The target is 2-amino-4-hydroxy-6-hydroxymethyldihydropteridine pyrophosphokinase from a Parachlamydiaceae bacterium.

Target sequence: MDTVYVALGGNIGDAASTITDAAEAIQALPQIEAFNISRYYLTTPVSPIPQNHYVNAVCSFKTKQGLLPLFAELQKIEQHLGKGVKRKDAPRVIDLDLLFYGVVNFKGEDMRGSELRVPHNDWKDRLFVLLPLLDLTDEITITTSDGVKKINLKEHVKNFPNPHHETIIVLKENFYRGGDGTKRTS

Starting minibinder: MKARLKLAEGYEIIARGAESLEELKRRLRIAKRVLEEHPGYEPDMTIKDDGVIVDGEIIPFQPDNEN

Computed backbone of the complex, before any changes:
Amino acid sequence: MDTVYVALGGNIGDAASTITDAAEAIQALPQIEAFNISRYYLTTPVSPIPQNHYVNAVCSFKTKQGLLPLFAELQKIEQHLGKGVKRKDAPRVIDLDLLFYGVVNFKGEDMRGSELRVPHNDWKDRLFVLLPLLDLTDEITITTSDGVKKINLKEHVKNFPNPHHETIIVLKENFYRGGDGTKRTS
Amino acid sequence: MKARLKLAEGYEIIARGAESLEELKRRLRIAKRVLEEHPGYEPDMTIKDDGVIVDGEIIPFQPDNEN
Repeated sequence: MDTVYVALGGNIGDAASTITDAAEAIQALPQIEAFNISRYYLTTPVSPIPQNHYVNAVCSFKTKQGLLPLFAELQKIEQHLGKGVKRKDAPRVIDLDLLFYGVVNFKGEDMRGSELRVPHNDWKDRLFVLLPLLDLTDEITITTSDGVKKINLKEHVKNFPNPHHETIIVLKENFYRGGDGTKRTS
Repeated sequence: MKARLKLAEGYEIIARGAESLEELKRRLRIAKRVLEEHPGYEPDMTIKDDGVIVDGEIIPFQPDNEN
């Protein structure tokens, strides 16, 4: 089984509720085990100009599904949740980004010609990815051209210069709906 | 300069990488306003030159670099 990390993001309507719906849909996929989700994070605008706020989370799980079938299922969830918007030209309501799939290093295309890169290109450059990821794990193992590498997320976040000057609001714990949330098995 | 504020109801504000006190204070004021507008939560926070008073406790501003 491979450990997978998926970033969830939205900036339209009740983004926290939409992220929760997406997380529930991911958890309901076949062969998903040990599902967990981070706290939800809101990124405030850098300037006072009115802008949509982003809400972000990361989930983790173990799966026997292959990388490409899993990516296709995530795209289906994105499209299904976007159906709540009646206009054809409306922006997408939710983004699901595959951050890591085990230690796999992959760059290629799906059957539609959509580019897929794992690890995700920007995973180490944004607080709204790093902070929720750190809620789930202290380290990430990846494969580089120089071999397998372990990255200490605590040290990376501690020394992170925050080049985009993000200000993050940590939203209430237990945004996940079930009333009592998802409890840890151990 | 940075600040990490634990607020009531489980909210937190995290600001890092400010290059001046005035930038940090401005970003914290914006974050406070965002919480007041959406989800309509009014944090008990008062922004000062040396930190933020949260629920009567002073939380000092800190440098970004830590040894």

All the structures and binding outcomes described here are computed predictions, and none has been measured.

## Candidate 1

The binder mutations Glu9→Asp/Ile14→Leu/Arg16→Pro score below the starting design, which is the first incumbent. The candidate has no reliable predicted placement, so only the old contacts can guide us.

Glu9, in a loop, just grazes target Lys172. Ile14, on the binder's second strand, makes a backbone hydrogen bond with target Ile168. In the following loop, Arg16 hydrogen-bonds to the backbone of target Val157 and, through its own backbone, to target Asn162. Proline has neither arginine's polar side chain nor a backbone NH, making it a plausible culprit, though the mutations cannot be separated.

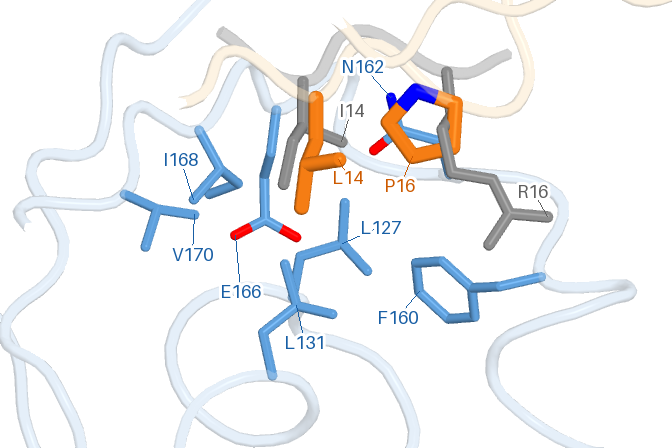
Arg16→Pro and Ile14→Leu near target Phe160, Asn162 and Ile168, with old side chains in gray, new ones in orange and target residues in blue. The close-ups each come from a single predicted structure, whose polar contacts are dashed; the text goes by what most predictions agree on, which may be fewer bonds.

## Candidate 2

On its own, Glu9→Pro also scores below the incumbent, and the model can no longer place the binder with confidence. Losing a faint contact with target Lys172 hardly explains that. Proline might distort the loop leading into the second strand, or the starting interface may be marginal enough for small changes to unsettle it.

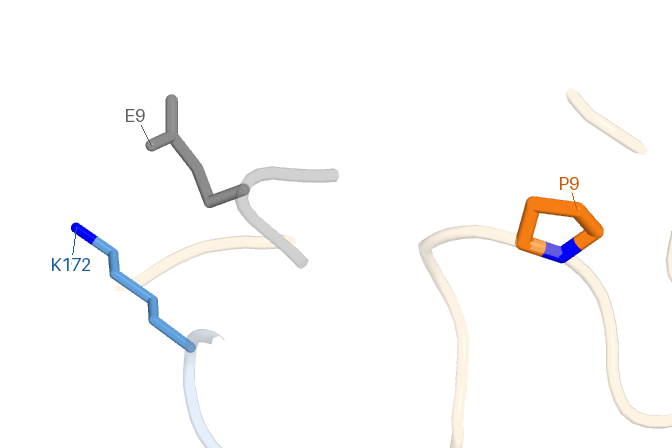
Glu9→Pro beside target Lys172, with the variant laid onto the incumbent's pose.

## Candidate 3

With Leu35→Thr, the design scores below the incumbent. Leu35 lies on the binder's first helix and rests against target Ile169, while the threonine variant has no dependable binding mode. Threonine is shorter, partly polar and less suited to a helix, so it probably covers this hydrophobic residue less well.

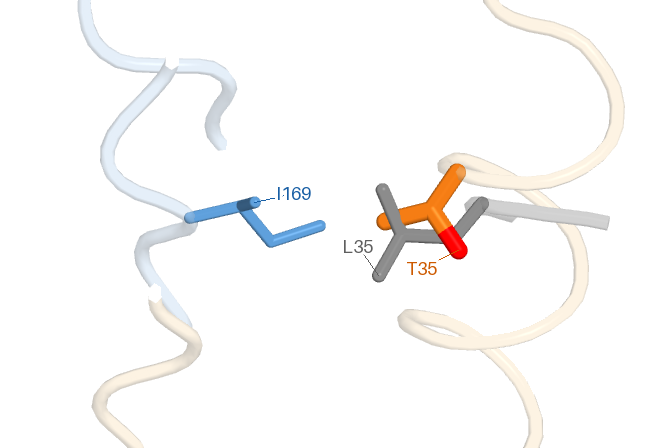
Leu35→Thr next to target Ile169.

## Candidate 4

Ala15→Val/Arg26→Pro/Ala31→Glu scores below the incumbent, leaving the binder's position uncertain. Ala15, on the second strand, only brushes target Thr167. On the first helix, Arg26 hydrogen-bonds to the backbone of target Val46, and Ala31 sits against target Ile169.

Proline inside a helix interrupts its backbone hydrogen bonds, and glutamate at position 31 would bring a charge up to a nonpolar surface. Either could account for the result.

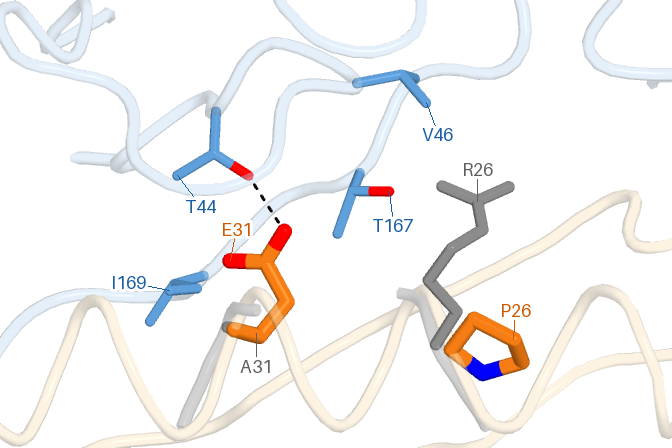
Ala31→Glu and Arg26→Pro with target Thr44, Val46, Thr167 and Ile169.

## Candidate 5

The combination Arg4→Ala/Gly10→Arg/Ile14→Leu scores below the incumbent and yields no trustworthy complex. Arg4, on the first strand, lies near the like charge of target Arg39, so alanine should in principle remove a repulsion.

Any such benefit may be masked. Gly10, on the second strand, skims target Val170, Leu171 and Lys172, where arginine would add bulk and positive charge. Leucine also favors strands less than isoleucine does, which could disturb the pairing with target Ile168.

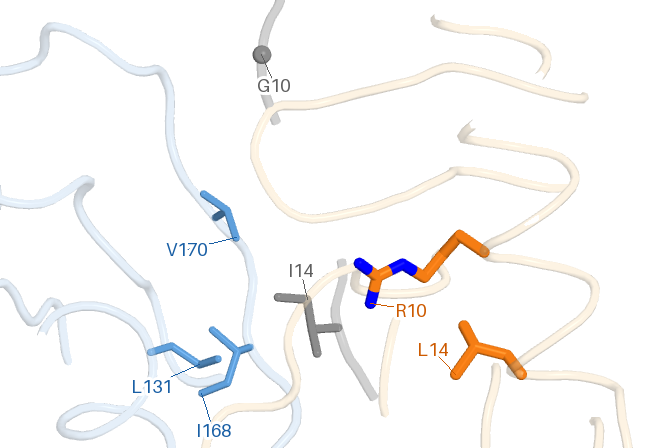
Ile14→Leu and Gly10→Arg near target Leu131, Ile168 and Val170, with the variant laid onto the incumbent's pose.

## Candidate 6

Glu12→Asn/Ile14→Pro/Glu19→Arg gives a candidate that scores below the incumbent, without a convincing docked arrangement. Glu12 forms a salt bridge with target Arg39 and meets target Val170 through both backbone hydrogen bonding and close packing. Glu19, in a loop, has only slight contact with target His165.

Asparagine cannot supply the charge for a salt bridge, and proline at position 14 removes a backbone NH where the strand pairs with target Ile168. Damage to this strand is a reasonable explanation, although no mutation is isolated.

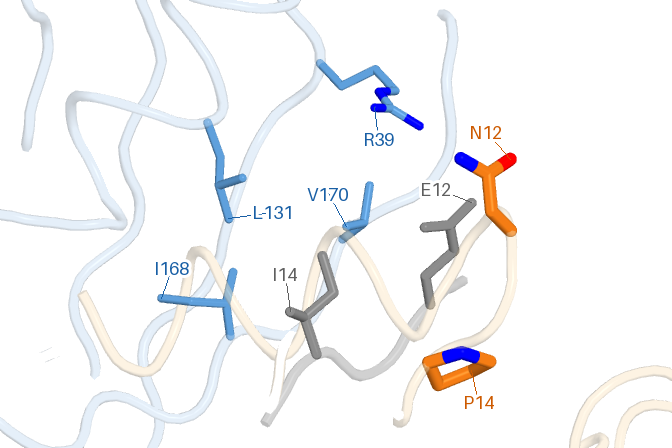
Glu12→Asn and Ile14→Pro near target Arg39, Ile168 and Val170, with the variant laid onto the incumbent's pose.

## Candidate 7

Next comes Ile30→Leu, which scores below the incumbent. From the first helix, Ile30 lightly touches target Thr44 and Val46; with leucine, the model settles on no clear placement. The two side chains have the same size but branch at different points, so shape may matter here. The sparse contacts offer no firmer explanation.

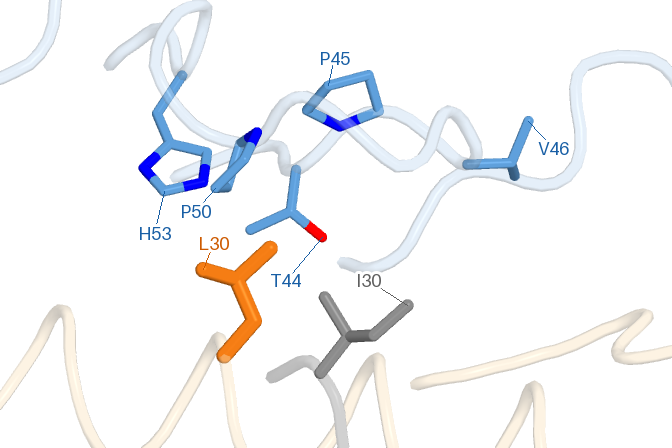
Ile30→Leu beside target Thr44, Pro45 and Val46.

## Candidate 8

The Glu9→Gly candidate scores below the incumbent, and its position on the target is unresolved. Glycine removes the side chain near target Lys172 and makes the loop more flexible. Since rigid proline also fares poorly here, the loop may be sensitive to changes in backbone preference in either direction.

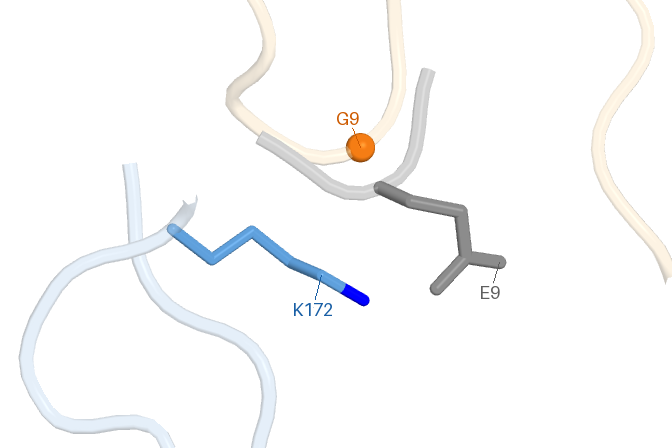
Glu9→Gly near target Lys172.

## Candidate 9

Leu35→Ala scores below the incumbent, with no secure predicted complex. Alanine is nonpolar and readily forms helices, so threonine's polarity and poor helix preference cannot explain both results at this position. What the two replacements share is a shorter side chain, suggesting that leucine's reach toward target Ile169 matters.

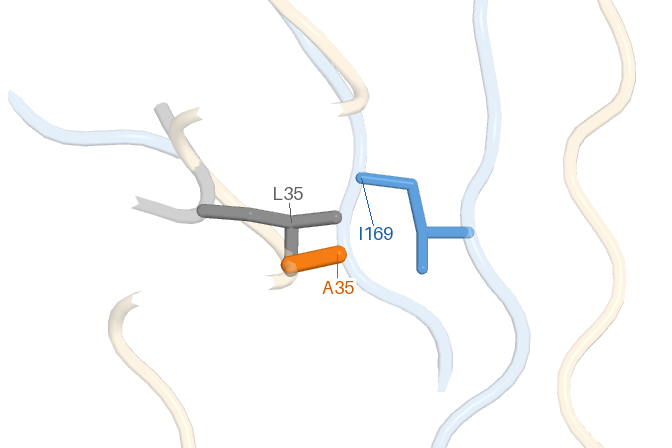
Leu35→Ala next to target Ile169.

## Candidate 10

Glu23→Thr leaves the design scoring below the incumbent. Glu23, on the first helix, makes only glancing contact with target His165, yet the variant cannot be placed reliably. That contact says little about the cause. Threonine may be too short to reach the histidine, or may weaken the helix.

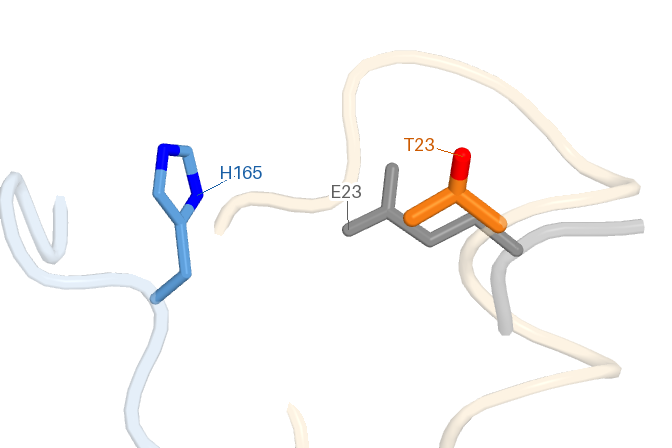
Glu23→Thr near target His165.

## Candidate 11

Together, Tyr11→Asp/Ile14→Phe/Val34→Ile score below the incumbent and give no well-defined binding mode. Tyr11, on the second strand, lies against target Leu171 and Lys172, and aspartate gives up that broad aromatic surface. Phenylalanine adds bulk where position 14 pairs with target Ile168.

On the first helix, Val34 nestles among target Leu42, Thr44, His53 and Ile169, where even one more carbon might crowd the fit. Any of these changes could be responsible.

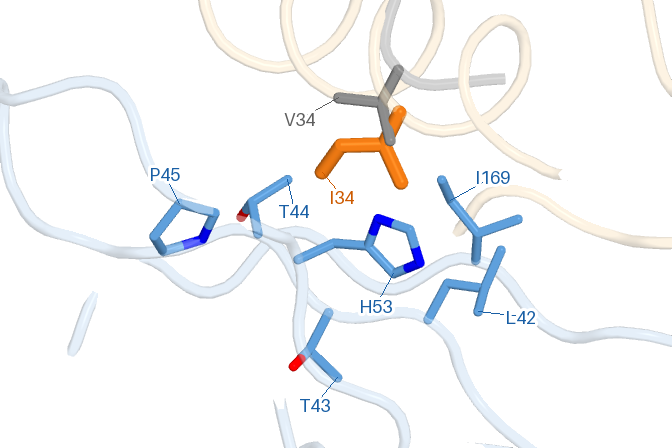
Val34→Ile among target Leu42, Thr44, His53 and Ile169.

## Candidate 12

Leu7→Phe/Glu9→Ser/Pro63→Lys scores far above the incumbent and takes its place, so all three mutations are carried forward. Neither position 7, on the first strand, nor position 63, in a loop, has a lasting target contact before or after. Ser9 grazes target Lys172 just as Glu9 does. The gain in contact appears elsewhere, with binder Arg27 now lying against target His165.

The mutated residues' contacts do not explain so large an improvement. The effect may be indirect, through the binder's own fold, and no single mutation can be credited. Position 9 evidently does not require a negative charge, at least alongside these other changes.

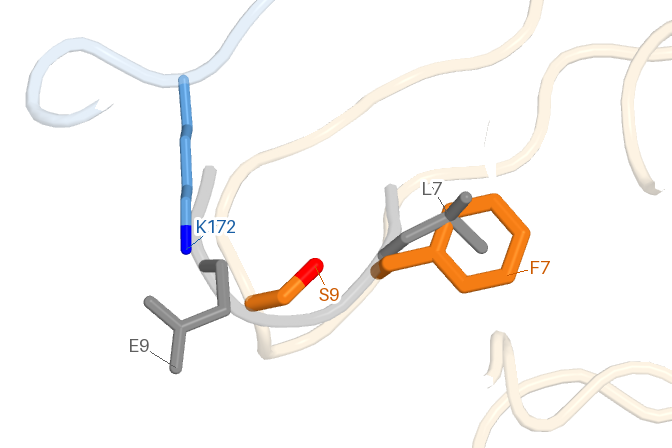
Glu9→Ser and Leu7→Phe, with target Lys172.

## Candidate 13

Made on the new incumbent, Glu12→Leu scores far below it. The binder adopts a different pose, in which Leu12 has no persistent contact with the target. The salt bridge to target Arg39 is gone, as are this position's backbone hydrogen bond and packing with target Val170.

Leucine could in principle keep both interactions with the valine, but it cannot pair with a charge. This suggests that the salt bridge helps hold the strand in position, consistent with the earlier candidate containing neutral Asn12.

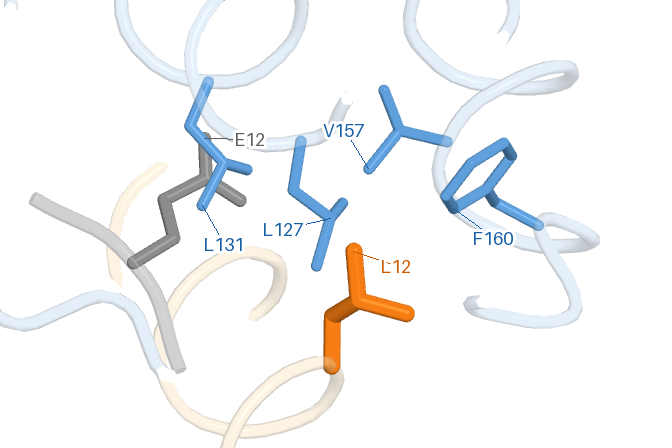
Glu12→Leu with target Leu127, Leu131, Val157 and Phe160, with the old binder laid onto the new pose.

## Candidate 14

With Gly10→Val, the design scores far below the incumbent and loses its reliable placement. Gly10 makes only light contact with target Val170 and Lys172, but glycine can adopt backbone angles that other residues find costly, and it fits where a side chain would clash. Either property could explain this result, and either fits the earlier candidate containing Arg10.

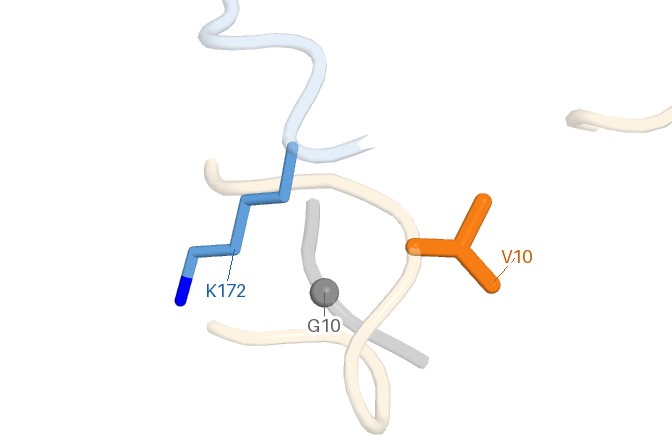
Gly10→Val near target Lys172.

## Candidate 15

His38→Arg scores far above the incumbent and is carried forward. His38, in the loop after the first helix, has no stable target contact, whereas Arg38 forms a salt bridge with target Glu173. Arginine is longer than histidine and dependably positive, so it can reach and complement the acidic side chain.

This new pairing probably drives the gain. It comes despite the loss of contact between binder Ala31 and target Ile169, which suggests that this small contact is dispensable.

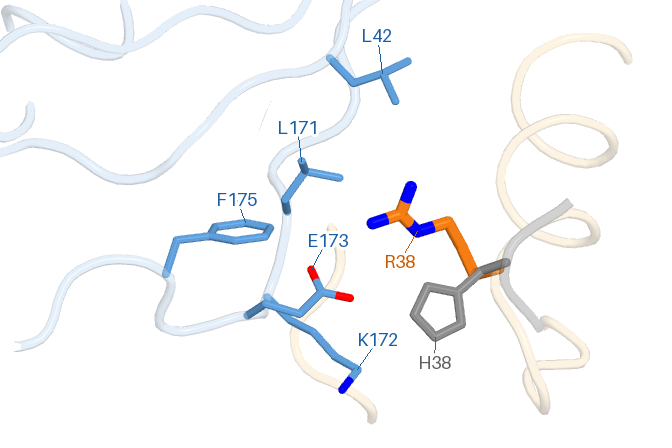
His38→Arg with target Glu173 and nearby Leu42, Leu171, Lys172 and Phe175.

## Candidate 16

Ile58→Val scores about level with the incumbent, which stays in place. Position 58 is on the binder's fifth strand, and neither side chain keeps up any contact with the target, so losing a methyl group plausibly matters little. A hydrogen bond appears between binder Asn67 and target Lys158, but brings no clear benefit.

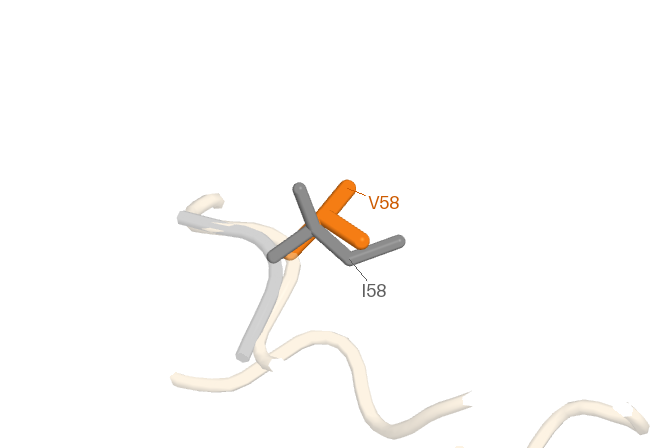
Ile58→Val, with no target residue close enough to be drawn.

## What the predictions favor

The best design overall is candidate 15, carrying Leu7→Phe/Glu9→Ser/His38→Arg/Pro63→Lys. It scores far above the starting design, and its interface is predicted with confidence.

Final minibinder: MKARLKFASGYEIIARGAESLEELKRRLRIAKRVLEERPGYEPDMTIKDDGVIVDGEIIPFQKDNEN

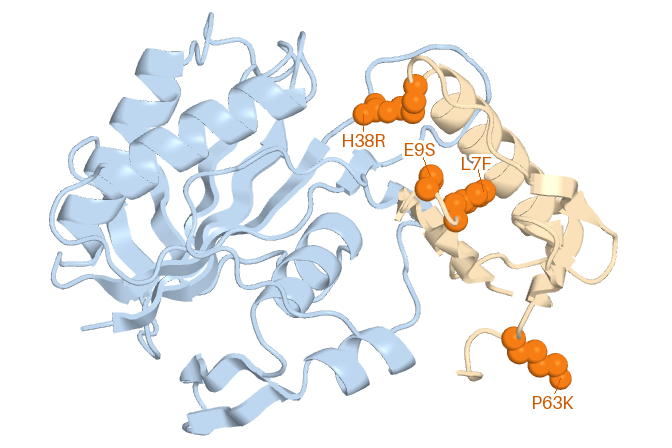
The final complex, with the target in pale blue, the binder in pale orange and the side chains that differ from the start as orange spheres.

The predictions favor a binder strand that pairs with the target's backbone, here through Glu12 with target Val170 and Ile14 with target Ile168. Glycine is preferred at binder position 10. Binder Tyr11 provides an aromatic surface against target Leu171, Lys172 and Glu173, and hydrogen-bonds to that glutamate. Complementary charges have the clearest support from single mutations: an acidic residue at position 12 for target Arg39, and a long basic one at position 38 for target Glu173.

On the helix, the favored side chains are hydrophobic and closely fitted: Ile30 against target Pro45 and Ser47, Val34 among target Leu42, Thr44, His53 and Ile169, and Leu35 reaching target Ile169.

Polar residues complete the modelled interface, though most are not tested individually. Binder Arg16 hydrogen-bonds to the backbone of target Val157, Lys158 and Phe160 and also engages target Asn162. Binder Gly17, Glu19, Glu23 and Arg27 gather around target His165, with Arg27 also bonding to target Glu166 and Thr167. Binder Glu37 hydrogen-bonds to target His53.

The predictions argue against removing the charge at binder position 12, adding a side chain at 10, shortening 35, or putting proline or glycine at 9. Threonine at 23 and leucine at 30 also fare poorly in the starting design. Proline in the paired strand, the loop after it or the helix is best avoided too, although that evidence comes only from combined mutations.